The target is small ribosomal subunit protein bS20 from Rhodopseudomonas palustris.

Target sequence: MANTTSAKKATRKIARRTIVNKSRRTQMRGAVRTVEEAIAKGDRDAAVKAMTRCEPELMQAAQRNIIHRNAASRKVSRLTQKIAKLAK

Starting minibinder: SPDEEEKRRRLRRGLRLLFRVMRERGLSASDVDAAEAIQALADAIADGEEPDEDFAASVVDLSA

This is the structural model for those sequences.
Amino acid sequence: MANTTSAKKATRKIARRTIVNKSRRTQMRGAVRTVEEAIAKGDRDAAVKAMTRCEPELMQAAQRNIIHRNAASRKVSRLTQKIAKLAK
Amino acid sequence: SPDEEEKRRRLRRGLRLLFRVMRERGLSASDVDAAEAIQALADAIADGEEPDEDFAASVVDLSA
């Protein structure tokens, strides 16, 4: 009886955490997409502006264990390199 | 050289992990930027890492 009640409580907590993590992942991917779209257009100023918000989003996702820390840091580096190659 | 052979082994393993994650999520090759995903694996391996499933899952998330 107590184990069944505890299992139901744990299941609700896992479900709520799953919803929050999905939302955080979607927010992160949207920030990355905005940077990538600006890069594809060759718009360096837009890409720099988008990257100012994207980098904290990637680092926050890593801190929350949404993504692997090394994957986040490497994505920041690759986006930064792509922006640096844009003509001004 | 033995270092290059180890890096190739890690790349093959990393690619198998990527495809496994994609299959588990119902993603096709057209759903993922393959060039970006492969480059992310290659960069990590060049730095001496061996990609695990958590890293591969993150690469898929960032490349989809």

Every structure here is modelled, and every statement about binding is a prediction drawn from those models, not a measurement.

## Mutant 1: D54N/L62W

We begin with the binder's Leu62, which nestles against target Met28, Ile67, Ala71 and Lys75, and its Asp54, which grazes target His68. Replacing both is predicted to weaken binding sharply. No reliable complex emerges, but tryptophan may be too bulky here.

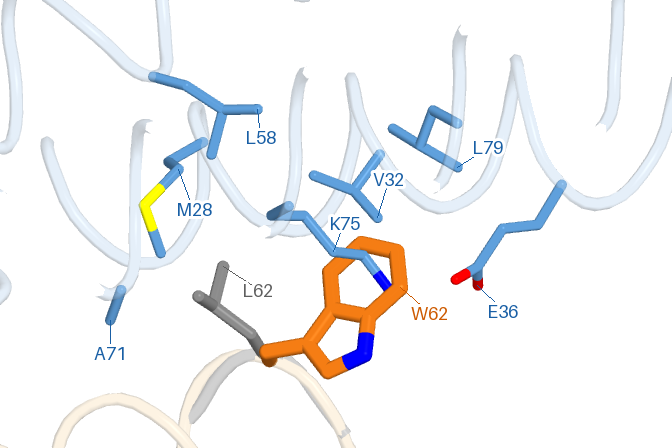
L62W overlaid on the parent pose, with the old side chain gray, the new one orange, and target residues, including Met28, Ala71 and Lys75, blue. In every panel, a dashed line is a polar contact in that particular model; only those that persist from model to model count as bonds in the text.

## Mutant 2: E49A/D52E

In the binder's loop, Glu49 forms a salt bridge with target Arg74, and Asp52 brushes target His68. Predicted binding becomes much weaker. The pose is uncertain, though losing the charge pair is a plausible cause.

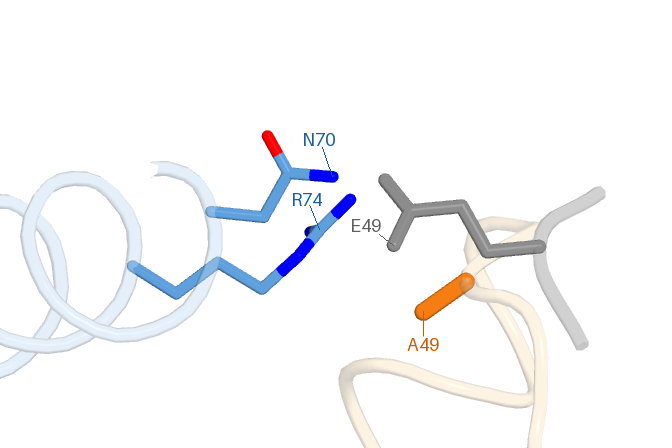
E49A on the parent pose, beside target Asn70 and Arg74.

## Mutant 3: S58A

Binder Ser58 rests against target Ile67 and His68, hydrogen bonding to the latter's backbone. Alanine is predicted to weaken binding and gives no dependable pose. Only the hydroxyl is removed, so that hydrogen bond probably matters.

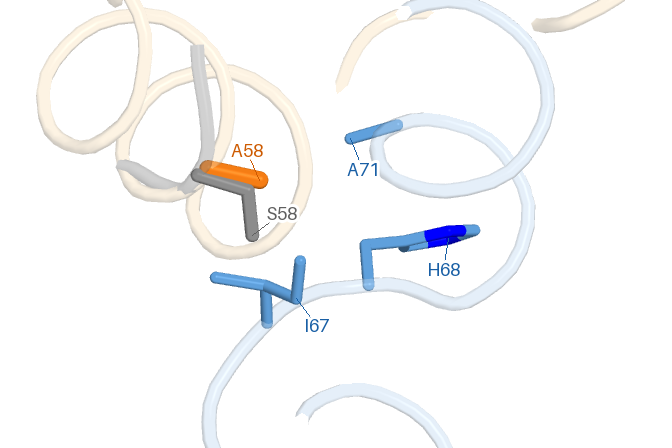
S58A on the parent pose, near target Ile67, His68 and Ala71.

## Mutant 4: D43Q/L62W

Binder Asp43 pairs with target Arg78, while Leu62 covers the target's nonpolar patch around Met28. This mutant is expected to bind more weakly. Its contacts are unresolved; lost charge, added bulk or both could be responsible.

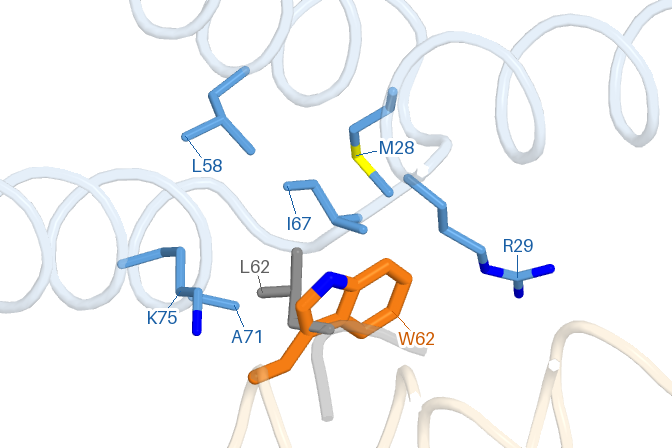
L62W among target Met28, Ile67, Ala71 and Lys75.

## Mutant 5: D61K/L62Q

On the binder's third helix, Asp61 bridges to target Arg25, next to Leu62 on the nonpolar patch. The replacements weaken predicted binding and leave the docking unclear. Lysine may repel the arginine, and polar glutamine may suit the patch poorly.

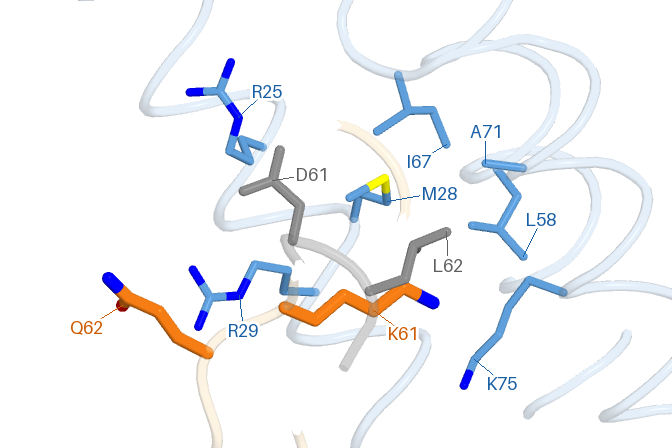
D61K/L62Q on the parent pose, facing target Arg25, Met28 and Ile67.

## Mutant 6: Q39E/A64Q

The binder's Gln39 leans on target Arg78, and its terminal Ala64 just reaches target Arg29. Binding is predicted to weaken greatly, with no trustworthy pose. An acid near arginine looks reasonable, so the contacts don't explain this.

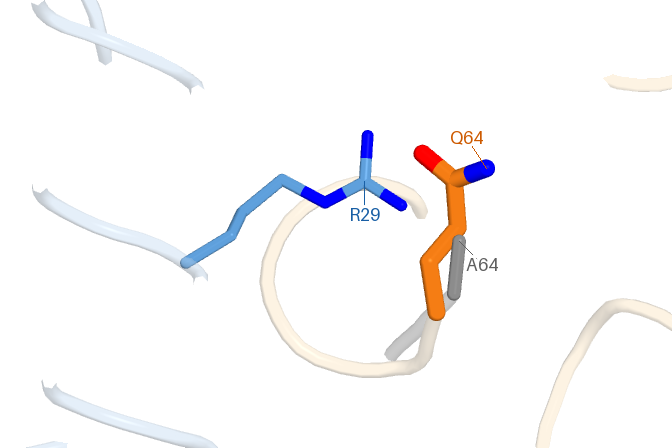
A64Q on the parent pose, beside target Arg29.

## Mutant 7: Q39E/S58D

Acids now replace binder Gln39, against target Arg78, and binder Ser58, bonded to the backbone of target His68. The prediction is weaker binding, without a settled complex. Aspartate may be unable to reproduce serine's hydrogen bond, though either replacement could contribute.

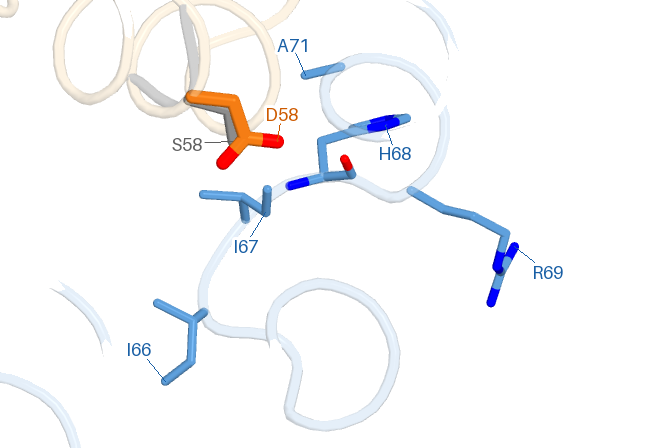
S58D on the parent pose, near target Ile67 and His68.

## Mutant 8: D47M/L62Q

Binder Asp47 lies against target Arg74 in a salt bridge, and binder Leu62 occupies the nonpolar patch. Modelled binding weakens, and the placement is doubtful. Presumably the mutant misses the charge pair, the hydrophobic contact or both.

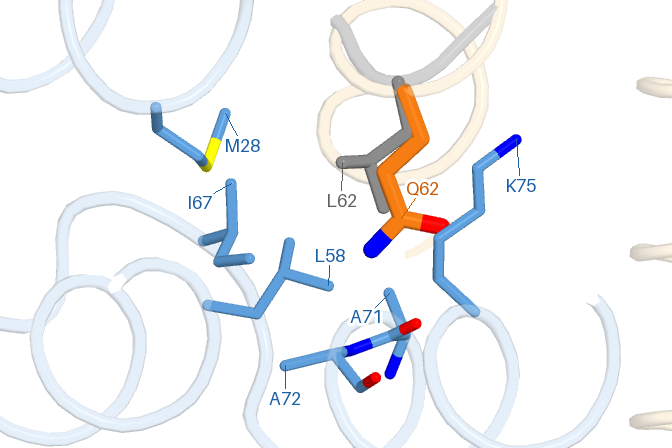
L62Q on the parent pose, among target Met28, Ile67 and Lys75.

## Mutant 9: S58Y/A64W

Aromatic rings replace binder Ser58, at target Ile67 and His68, and binder Ala64, at the edge of target Arg29. Together they are predicted to weaken binding. Lacking a firm pose, we can only suspect that tyrosine crowds the serine's site.

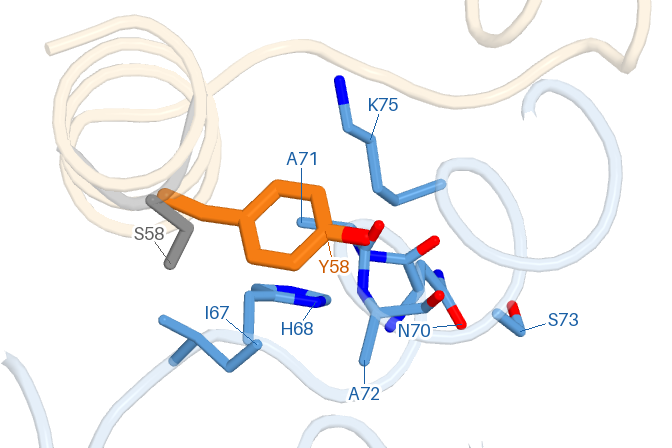
S58Y on the parent pose, near target Ile67, His68 and Ala71.

## Mutant 10: E49R/D52G

We return to binder Glu49, paired with target Arg74, and binder Asp52, skimming target His68. Computed binding weakens, with no clear docking. Arginine could repel Arg74, and glycine could loosen the loop. The starting design is still the parent sequence.

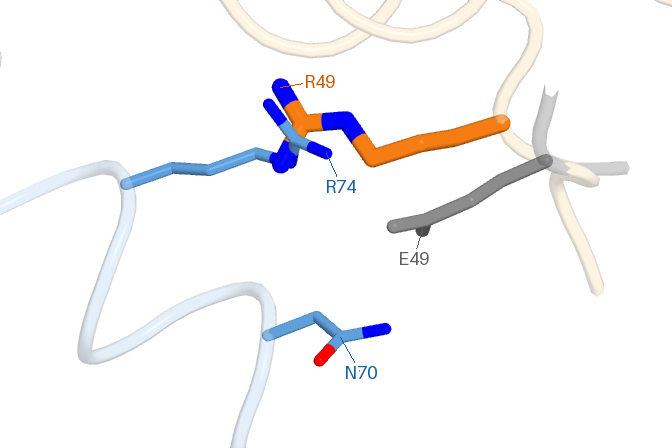
E49R on the parent pose, beside target Asn70 and Arg74.

## Mutant 11: A40F/D61I

Binder Ala40 has no consistent partner, whereas Asp61 forms a salt bridge with target Arg25. This pair of replacements is predicted to strengthen binding, and the mutant becomes the parent sequence.

Phe40 reaches from the second helix to target Ala71, Arg74, Lys75 and Arg78, and Ile61 lies against target Arg25, Arg29 and Ile67. Arginine and lysine have long hydrocarbon stems, and covering them probably helps, although we cannot divide the credit. Meanwhile, binder Glu36 loses its bridge to target Lys82, and binder Ala44 and Asp47 stop packing against target Arg74.

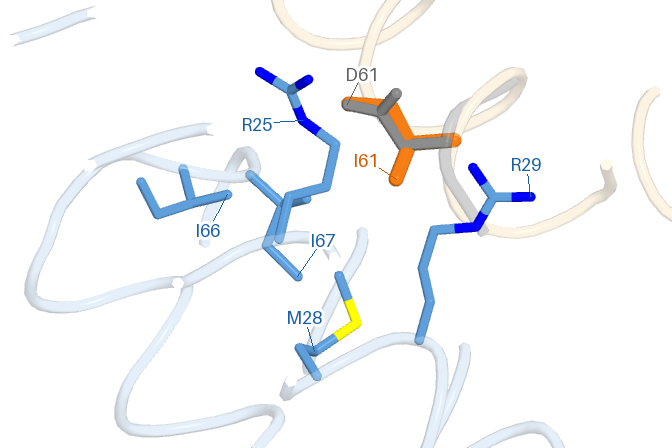
D61I among target Arg25, Arg29 and Ile67.

## Mutant 12: E36R/I61G

Binder Glu36 pairs with target Lys75 but sits close to the target's own Glu36; binder Ile61 covers target Arg25, Arg29 and Ile67. Predicted binding weakens drastically, leaving no credible pose. Glycine removes the packing side chain and may destabilize the helix, while arginine may repel Lys75.

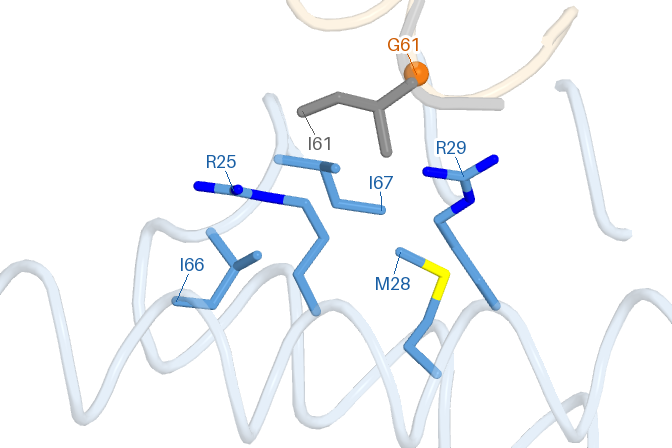
I61G on the parent pose, facing target Arg25, Arg29 and Ile67.

## Mutant 13: I61Q/L62F

The binder's Ile61 and Leu62 both touch target Ile67, and the leucine's backbone hydrogen bonds to target Lys75. Much weaker binding is expected. The new contacts are uncertain, but added polarity or a rigid ring could disrupt this hydrophobic pair.

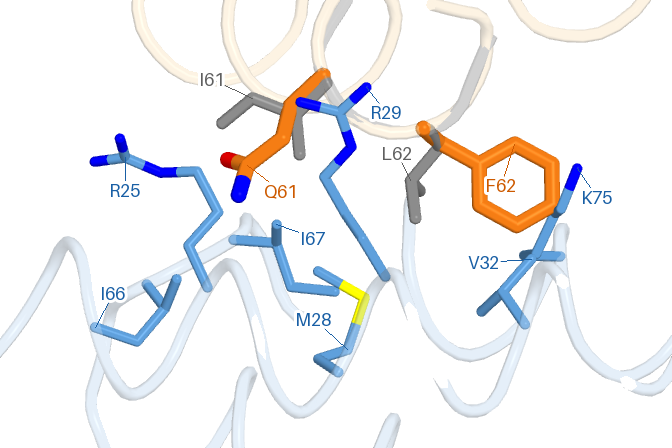
I61Q/L62F on the parent pose, near target Arg25, Met28, Ile67 and Lys75.

## Mutant 14: I61K

Only binder Ile61 changes, amid target Arg25, Arg29 and Ile67. Lysine alone is predicted to weaken binding severely. No convincing complex forms, most likely because a positive charge between arginines is a poor exchange for nonpolar packing.

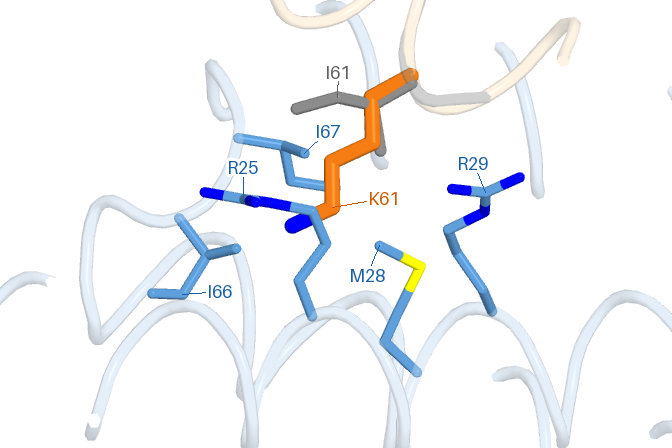
I61K on the parent pose, beside target Arg25, Arg29 and Ile67.

## Mutant 15: Q39H/L62Y

Binder Gln39 contacts target Arg78, and binder Leu62 meets target Met28, Ile67, Ala71 and Lys75. Modelled binding falls steeply, with no secure pose. Tyrosine may fit the leucine's site badly, though histidine could share the blame.

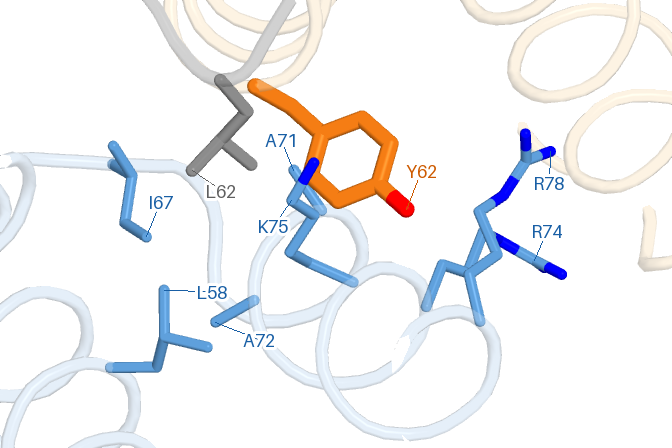
L62Y on the parent pose, near target Ile67, Ala71 and Lys75.

## Mutant 16: E36Q/D52A

Two binder acids are neutralized: Glu36, bridging to target Lys75 near target Glu36, and Asp52, lightly touching target His68. Binding is predicted to strengthen, so both replacements join the parent sequence.

Gln36 hydrogen bonds to target Glu36, and Ala52 makes no lasting contact. Relief of repulsion may help, but neither replacement is tested alone here, and other contacts shift. Binder Ala44 and Asp47 settle back against target Arg74, while binder Glu49 loses its bridge there. Binder Phe40 and Ile61 lose their packing with target Ala71 and Arg29, respectively.

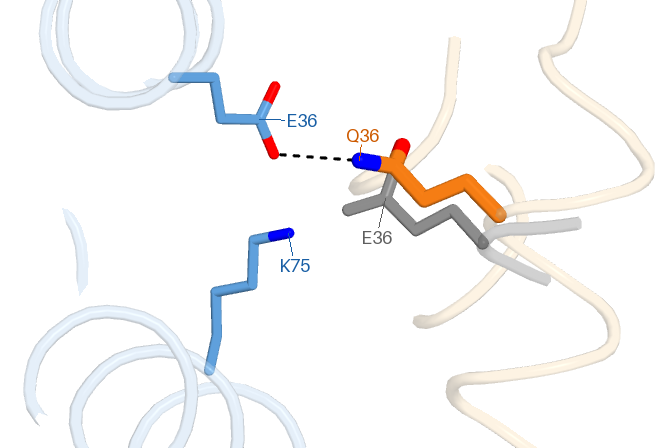
E36Q near target Glu36 and Lys75, with the old binder laid onto the new pose.

## Mutant 17: F40V/L62V

Binder Phe40 lies across target Arg74 and Lys75, and binder Leu62 against target Met28, Ala71 and Lys75. The valines weaken predicted binding substantially, and the pose is unreliable. Valine may be too short to reach these surfaces, and it also favors helices less.

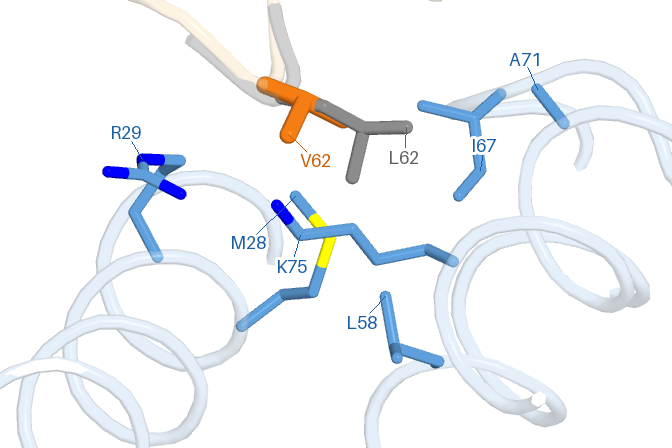
L62V on the parent pose, among target Met28, Ala71 and Lys75.

## Mutant 18: A64E

The binder's terminal Ala64 makes only glancing contact with target Arg29 and Arg33. Glutamate is predicted to strengthen binding and is kept in the parent sequence.

Glu64 rests against Arg29 and hydrogen bonds to it through its own backbone. A longer, acidic side chain plausibly suits this basic surface, although no salt bridge appears. Binder Phe40 also regains target Ala71, while binder Arg25 comes near the like-charged target Arg25.

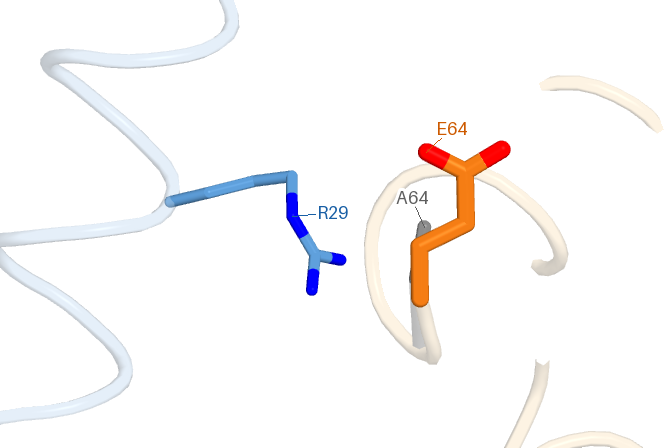
A64E beside target Arg29.

## Mutant 19: Q36E

Binder Gln36, hydrogen bonded to target Glu36, reverts to glutamate. Predicted binding is essentially unchanged, and the parent sequence stays. The restored acid bridges to target Arg78 and Lys82, and binder Leu62 picks up target Ile67. These contacts may offset the lost hydrogen bond, which cautions us against crediting glutamine alone for mutant 16.

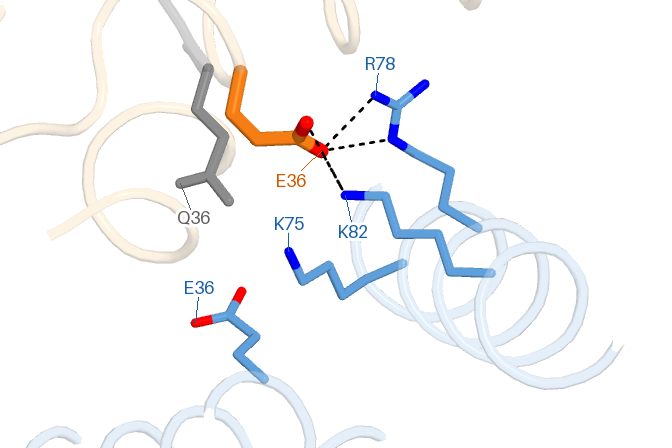
Q36E with target Glu36, Lys75, Arg78 and Lys82.

## What the target wants

The best design is mutant 18, carrying E36Q/A40F/D52A/D61I/A64E. It has a confidently modelled interface and is predicted to bind far more strongly than the start.

Final sequence: SPDEEEKRRRLRRGLRLLFRVMRERGLSASDVDAAQAIQFLADAIADGEEPAEDFAASVVILSE

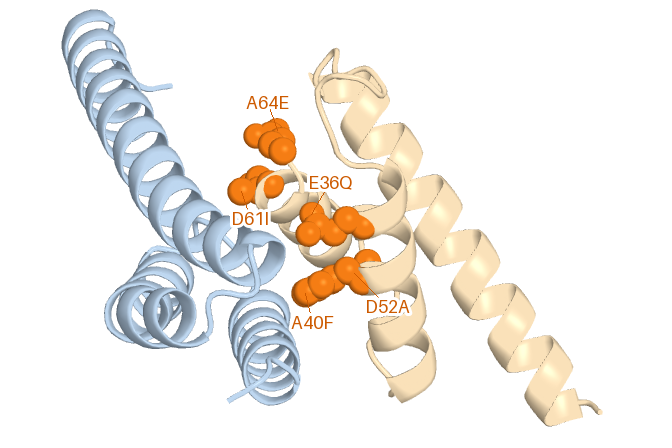
The final complex, with the target pale blue, the binder pale orange and side chains that differ from the start as orange spheres.

The predictions favor a hydrophobic center on the binder: Phe40 across target Arg74, Lys75 and Arg78, Ile61 against target Arg25 and Ile67, and Leu62 on target Met28 and Ala71. Binder Phe55, never varied, adds packing around target His68.

Around that center, they favor keeping the binder's acids: Asp43 for target Arg78, Asp47 for target Arg74, Glu49, now hydrogen bonded to target Asn70, and Glu64 beside target Arg29. Binder position 58 prefers serine's small hydroxyl, while position 36 accepts glutamine or glutamate in the final design.

The predictions argue most directly against lysine at binder position 61 and against removing the Ser58 hydroxyl. Leu62 also looks worth preserving: larger, smaller and polar substitutes all accompany weaker predicted binding, though always alongside a second replacement.